Side-chain swaps in a minibinder against an RNA polymerase sigma factor

A phenylalanine lies at the heart of this site, on a target helix that also carries an isoleucine, a histidine and several charged residues. The target is an RNA polymerase sigma factor from the Bacteroidota/Chlorobiota group, and the binder has 64 residues in two helices. All structures and binding changes described here are a computational model's predictions, and none is an experimental observation.

Target sequence: MFILNEEKLLKELDNDPHKFGEIYEAFYKKIFGYVFRRTMDYDAAKDIAAETFLKAYTGIAKFKYRNISVLYWLYRIATNELNKYFNSRKYMPESLSRIYEEYGVDITDYSNAETERIMLEEDLEKHREFMRINVLIKKLDIKYQEVISLRFFEQKSIKEIAVILNKKEGTVKSLLSRGIDKLKGNITRTKK

Starting binder sequence: SLEELFEKLESLVQEYNELIEELYEKAKKDGDKEGIEKALAILESVKSHLYGLLKIVEEIMEDD

Computed backbone of the complex, before any changes:
């Protein structure tokens, strides 16, 4: 079985850099979504996604035909940029309730701020447990957040995660199992 | 309970689905294109996040 289309695309990039735009258009939404779900910060997600594609553009000529899809390679770059972001920032995660208030309610033709505030308070009660779980996930070590996000938010298989993170499948399974165990313990303890 | 948590998350997913559908219809009418596109990107990402949390809670419930 051959992946001749990727080799052909890489050759075309050598002769026509404009072809990188096809990669960008095909995968930007997936990479942005991944970075956004990891940061929960729209501006940070835009910056990290842009840096991801910039590095892909400058590095694609050295991207060898290693039987790794361009998408998985992009996830790998994005994961590296996220690690740099979390290590350099040490910032508290932005609340999803705040994101809902700032972005989710303003998109209807409904602009009455007081009415939005009243409806949002009712929605905040519905979101309370959602926020609690999200905070618990953000408290996990980054290595657990990575595998949980790829598995459950990006819907990747163990095999795909192993390729993306350049780890053995057994390691990915262990990280997932431990991450879920830590989360389960924190959920039950938080209710006390 | 974990069952109550699952039901609340499921309800939130449905609410976000409805908001996203309304927003798509407004975008087709050529409203505030830039603001609508930003809001759609955020809402789709939040919905995907909520769905992932549903799957995590489901995974935890199945281990019990």
């Amino acid at each position: 079985m051959f992946i001749l289309n990727e080799e052909k695309l890489l050759k075309e990039l050598d002769n026509d850099p404009h072809k990188f735009g096809e990669i960008y258009e095909a995968f930007y939404k997936k990479i942005f979504g991944y970075v956004f779900r990891r940061t929960m910060d729209y501006d940070a997600a835009k910056d990290i996604a842009a840096e991801t594609f910039l590095k892909a553009y400058t590095g694609i000529a050295k991207f060898k035909y290693r039987n790794i899809s361009v998408l998985y390679w992009l996830y790998r770059i994005a994961t590296n940029e996220l690690n740099k972001y979390f290590n350099s920032r040490k910032y508290m995660p932005e609340s999803l309730s705040r994101i809902y208030e700032e972005y989710g309610v303003d998109i209807t033709d409904y602009s009455n701020a007081e009415t939005e505030r009243i409806m949002l308070e009712e929605d905040l009660e519905k979101h309370r447990e959602f926020m609690r779980i999200n905070v618990l996930i953000k408290k996990l070590d980054i290595k657990y957040q990575e595998v949980i996000s790829l598995r459950f938010f990006e819907q990747k298989s163990i095999k795909e995660i192993a390729v993306i993170l350049n780890k053995k499948e057994g390691t990915v399974k262990s990280l997932l199992s431990r991450g879920i165990d830590k989360l389960k313990g924190n959920i039950t303890r938080t209710k006390k | 309970s974990l069952e109550e948590l699952f039901e609340k998350l499921e309800s939130l997913v449905q609410e976000y689905n409805e908001l996203i559908e309304e927003l798509y219809e407004k975008a087709k009418k050529d409203g505030d294109k830039e603001g609508i596109e930003k809001a759609l990107a955020i809402l789709e990402s939040v919905k995907s996040h909520l769905y992932g949390l549903l799957k995590i809670v489901e995974e935890i419930m199945e281990d019990d």

That phenylalanine is target F130, touched at the start by binder L9 on the first helix and H49, L50 and L53 on the second. The second helix runs from target F36 and Y42 to F152 and K184. Each mutant is made from the running best and compared with it.

The first mutant, L5->F with I56->R, scores far below the start. It has no reliable pose, so its contacts are unknown. Binder L5 had rested on target E129 and I133, and I56 on F152 and F153. Placing a charge in that aromatic patch is plausibly costly, although the swaps are not separated.

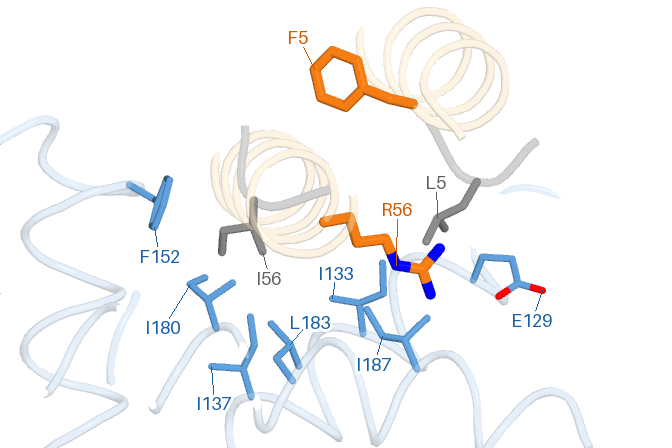
I56->R and L5->F, overlaid on the earlier pose near target I133 and F152, with old side chains gray, new ones orange and target residues blue. Throughout, dashed lines are the polar contacts of just the one model drawn; the text goes by what most predictions agree on, which may be fewer bonds.

G35->S with K55->H scores level with the start, which is retained. Both sit on the second helix. Position 35 makes no lasting contact with either residue, while histidine at 55 lies against target F152, which the lysine only grazed. The closer contact brings no evident benefit.

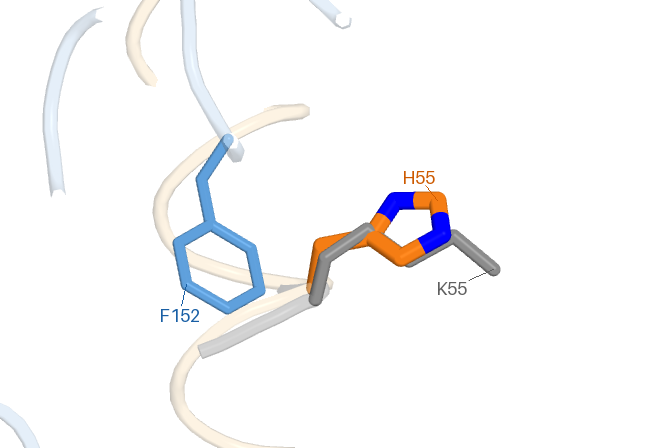
K55->H beside target F152.

Combining L9->F, L43->I and V57->R gives a mutant predicted to bind far more weakly, and no dependable pose emerges. Binder L9 had lain on target F130 and I133, L43 on I107, and V57 at the edge of I133. A bulky ring or a new charge may disrupt the packing around I133, but no single cause can be assigned.

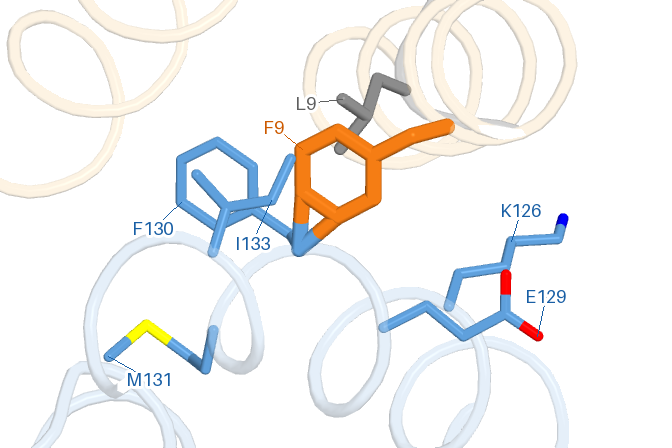
L9->F with target F130, I133 and their neighbors.

K8->N, G52->M and I56->V together also score far below the start, again without a trustworthy pose. Binder K8 had only brushed target E129. G52 lay close to F152 and F153, where I56 packs, so methionine may need room that glycine left free.

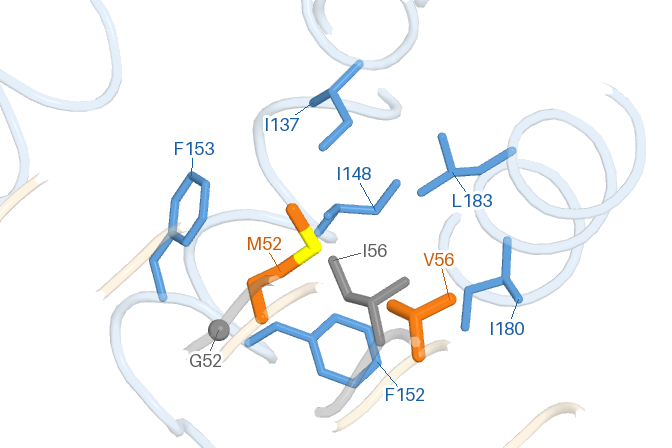
I56->V and G52->M near target I148, F152 and F153.

With A41->F and K55->E, the binder is predicted to bind more tightly, and this mutant becomes the running best. On the second helix, F41 reaches target F32, whereas alanine made no lasting contact. E55 forms a salt bridge with target R151, hydrogen bonds to Q155 and packs against F152. A ring beside a ring and an acid beside an arginine are both sensible pairings, and either could account for the gain.

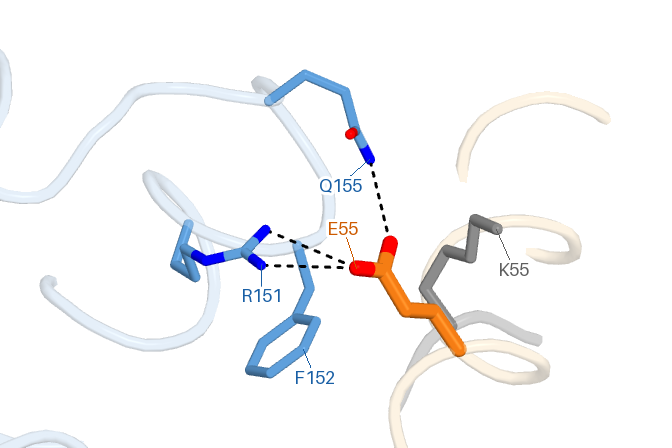
K55->E with target R151, F152 and Q155.

H49->M with D64->Q scores above the running best and replaces it. Methionine gives up the histidine's hydrogen bond to target N134, keeps R37, F130 and F153, and adds M40. A flexible nonpolar chain probably suits this largely hydrophobic pocket. At the binder's tail, Q64 settles against target K184, which the aspartate scarcely reached, so the credit may be shared.

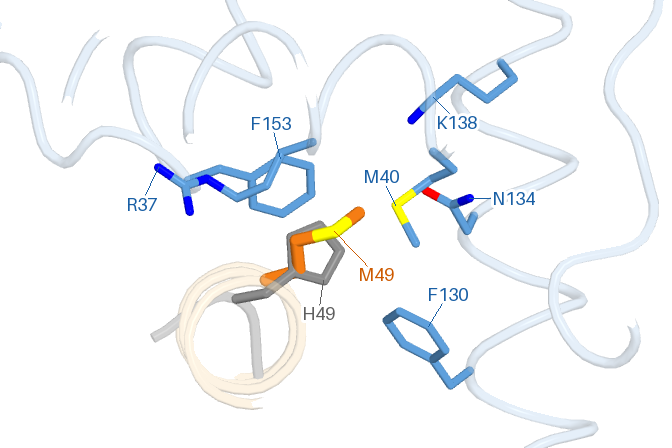
H49->M among target R37, M40, F130, N134 and F153.

The mutant carrying E15->S, V46->Y and E59->I is predicted to bind more tightly, and all three swaps are carried forward. On the first helix, E15 had paired with target K126 but sat close to the acidic E122 and D123. Serine loses the salt bridge, removes the like-charge approach and hydrogen bonds to D123. Where valine touched target F130, Y46 also reaches F36, M40, H127 and M131. I59 packs on target F152 and I180, where glutamate had only skimmed F152. Relief of repulsion and added nonpolar contact could both contribute.

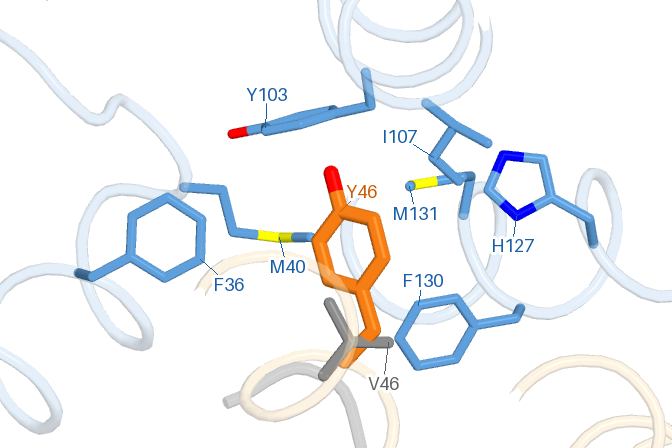
V46->Y with target F36, M40, H127, F130 and M131.

L9->H with D63->N scores below the running best and is dropped. Histidine loses the leucine's packing on target F130 and I133, and neighboring L5 also leaves I133. Near the binder's end, asparagine removes a like-charge approach to target D181 and only grazes K184. Since that change looks benign, the lost hydrophobic contact at position 9 is the likelier cause.

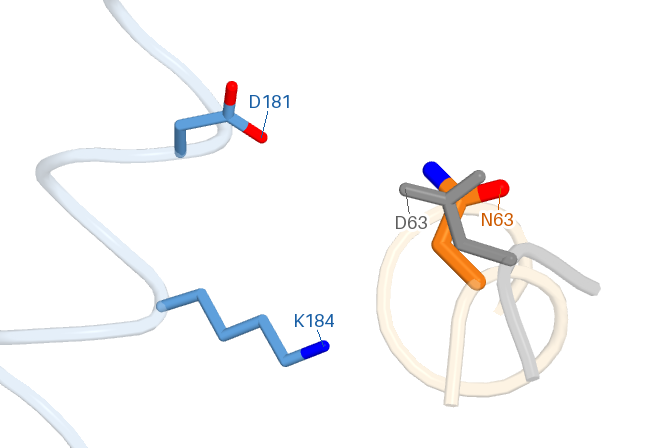
D63->N near target D181 and K184.

Predicted binding is essentially unchanged by I59->R with D63->Q, and the running best stands. Arginine keeps only marginal contact with target F152 and I180, while glutamine removes the acid near D181. Either a small loss and a small gain cancel, or neither position matters much.

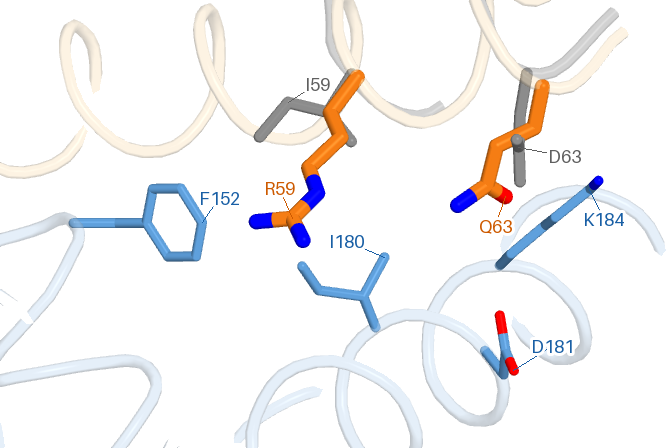
I59->R and D63->Q with target F152, I180, D181 and K184.

K38->Y with Y46->L scores about the same as the running best and is not kept. Tyrosine at binder position 38 rests on target Y42, as the lysine did. L46 holds target F130 and M131 but gives up F36, M40 and H127. The wider reach of binder Y46 therefore seems dispensable, unless the other swap compensates.

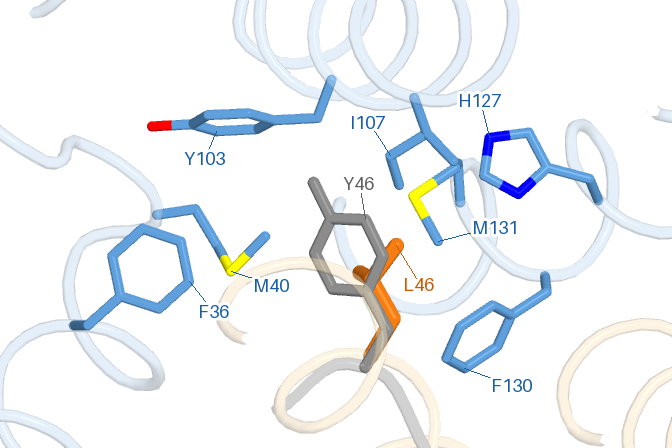
Y46->L with target F36, M40, H127, F130 and M131.

K26->I with E55->A leaves predicted binding about where it was, so neither is adopted. Position 26, on the first helix, has no lasting target contact before or after. A55 still touches target F152 but loses the salt bridge to R151 and the hydrogen bond to Q155. These polar contacts apparently add little, which hints that the earlier gain owed more to binder F41 or to removal of the lysine.

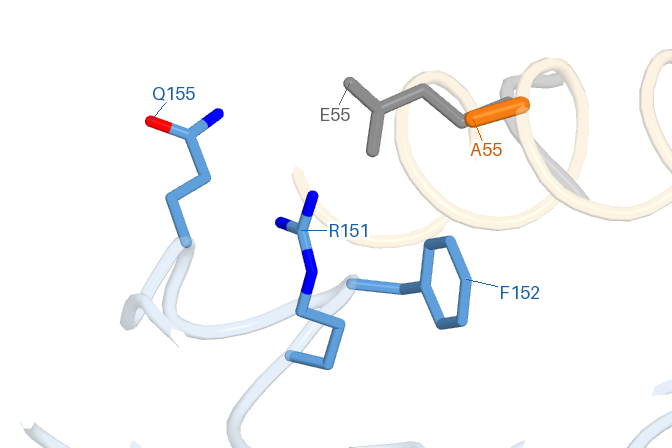
E55->A with target R151, F152 and Q155.

The triple mutant L2->F, K26->S and I56->V scores on a par with the running best, which remains in place. At the start of the binder, F2 lies on target K184 and I187, whereas leucine touched T188. S26 makes no lasting contact, and V56 preserves packing on target F152. Valine's acceptance here points to G52->M or K8->N in the earlier mutant that shared it, although the background has since changed.

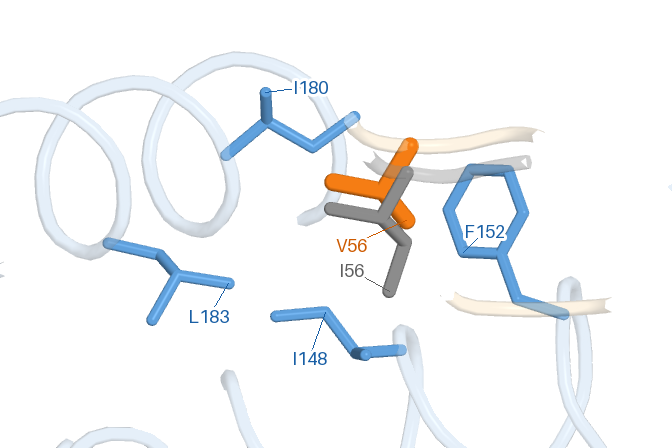
I56->V with target I148, F152, I180 and L183.

L12->W with Y46->W is predicted to bind more weakly and is set aside. On the first helix, W12 keeps target K126, H127 and F130 and adds L96 and D123. W46 loses target F36 and M131 while reaching E94, S95, L96 and I99. The binder shifts, and its L9 comes away from target F130 and I133. The paired tryptophans may be too bulky for the original seating, so that new contacts come at the expense of central ones.

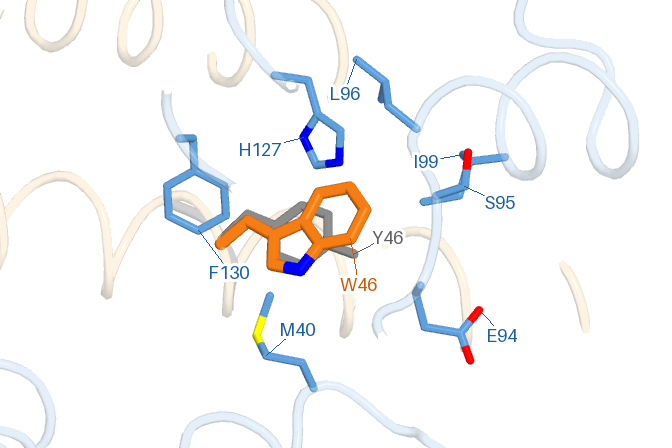
Y46->W with target M40, L96, I99, H127 and F130.

A mutant with L5->F, S45->I and I60->R scores below the running best and is discarded. F5 keeps target I133 and trades E129 for I187. On the second helix, I45 extends from the serine's partner, target F36, to F32, G33 and R37. R60 loses the isoleucine's packing on target I180 and K184, perhaps because it is repelled by that lysine. The pose moves and binder L9 leaves target F130, but any of the swaps could be responsible.

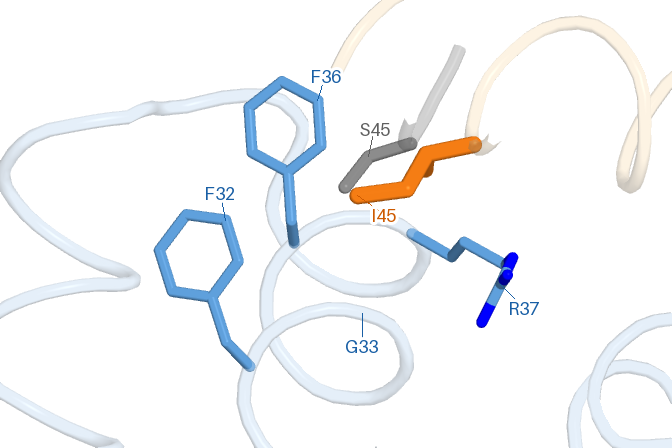
S45->I against target F32, G33, F36 and R37.

K8->R, L12->M and M49->F together are predicted to bind more weakly, and the running best is unchanged. R8 gains a salt bridge to target E129, but M12 loses the leucine's contact with F130. F49 retains target F130 and F153 while turning from R37 and M40 toward N134 and I137. The altered packing around F130 seems to outweigh the new ion pair.

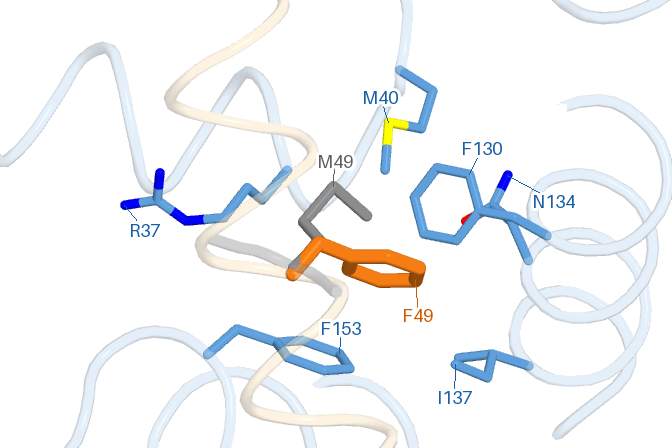
M49->F among target R37, M40, F130, N134, I137 and F153.

K8->I with K26->P makes no clear difference to the score and is not carried forward. I8 lies against target K126 and E129, where lysine had only brushed K126. Proline at 26 makes no lasting contact and is tolerated despite its tendency to break helices. Nonpolar contact with these charged side chains appears to offer little.

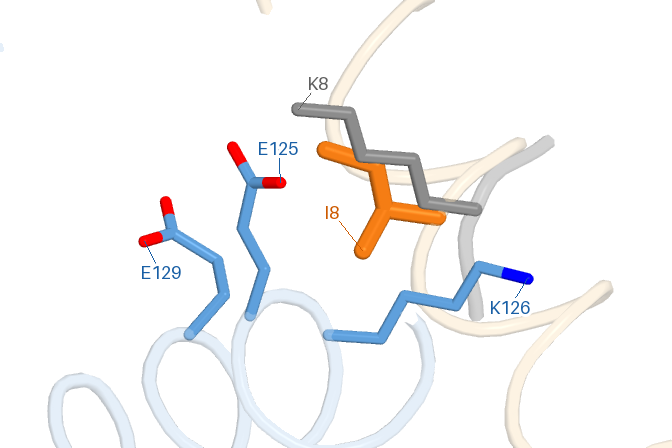
K8->I near target E125, K126 and E129.

L5->K with S45->M scores far below the running best and is rejected. K5 forms a salt bridge with target E129 but gives up I133, and M45 touches G33 as well as F36. The binder shifts, and its L9 also loses target I133. Stripping nonpolar cover from I133 may be the cause, or methionine may crowd a gap that serine fits. Both mutants that enlarge position 45 move the pose, but both also alter position 5.

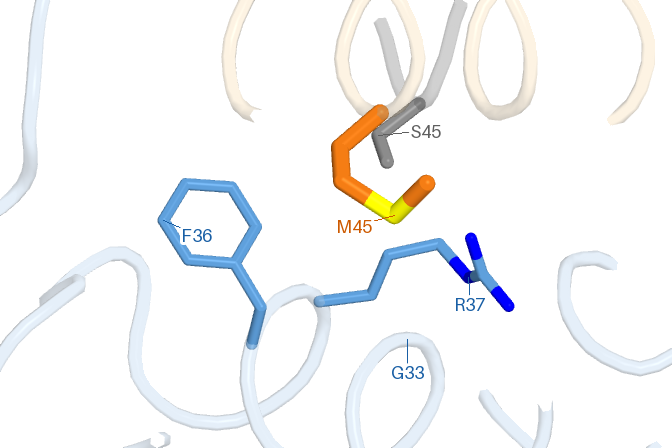
S45->M against target G33, F36 and R37.

L19->K with E55->Q is predicted to bind about as tightly as the running best, which is kept. On the first helix, K19 loses the leucine's contact with target T115. Q55 retains target F152 and the hydrogen bond to Q155, without the salt bridge to R151. As with alanine, losing that ion pair has little apparent cost.

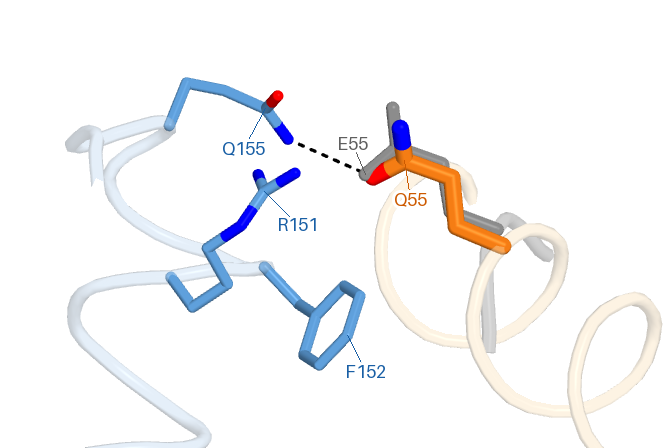
E55->Q with target R151, F152 and Q155.

The best design overall is the seventh mutant, which carries E15->S, A41->F, V46->Y, H49->M, K55->E, E59->I and D64->Q. It scores far above the start, and its interface is modelled with confidence.

Final binder sequence: SLEELFEKLESLVQSYNELIEELYEKAKKDGDKEGIEKALFILESYKSMLYGLLEIVEIIMEDQ

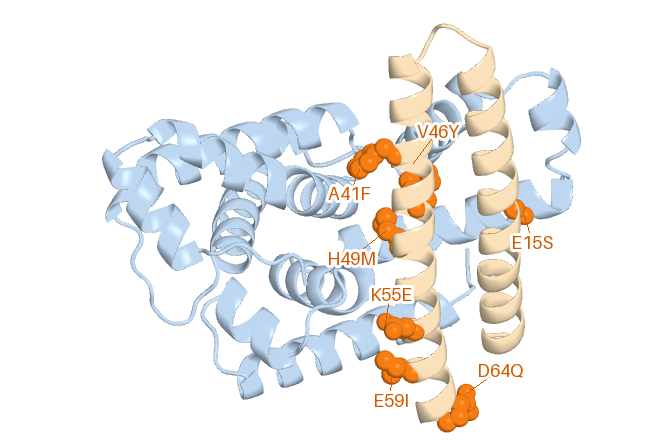
The final complex, with the target pale blue, the binder pale orange and the side chains that differ from the start as orange spheres.

The predictions favor a binder that covers target F130 and I133 with moderately sized nonpolar side chains: leucines at binder positions 5, 9, 12, 50 and 53, methionine at 49, and tyrosine or leucine at 46. On one side they favor an aromatic residue at 41 against target F32, and on the other isoleucine or valine at 56 against F152 and isoleucine at 60 against I180. A small neutral residue at 15 suits the acidic target D123. Positions 8, 26, 55, 59 and 63 are more permissive, and the salt bridges tested bring no clear predicted benefit of their own. Because the swaps come in groups, the cautions are inferences: avoid polar or charged residues at 5, 9, 56 and 60, larger rings at 5, 9, 12 and 49, tryptophan at 46, and added bulk at 45 and 52.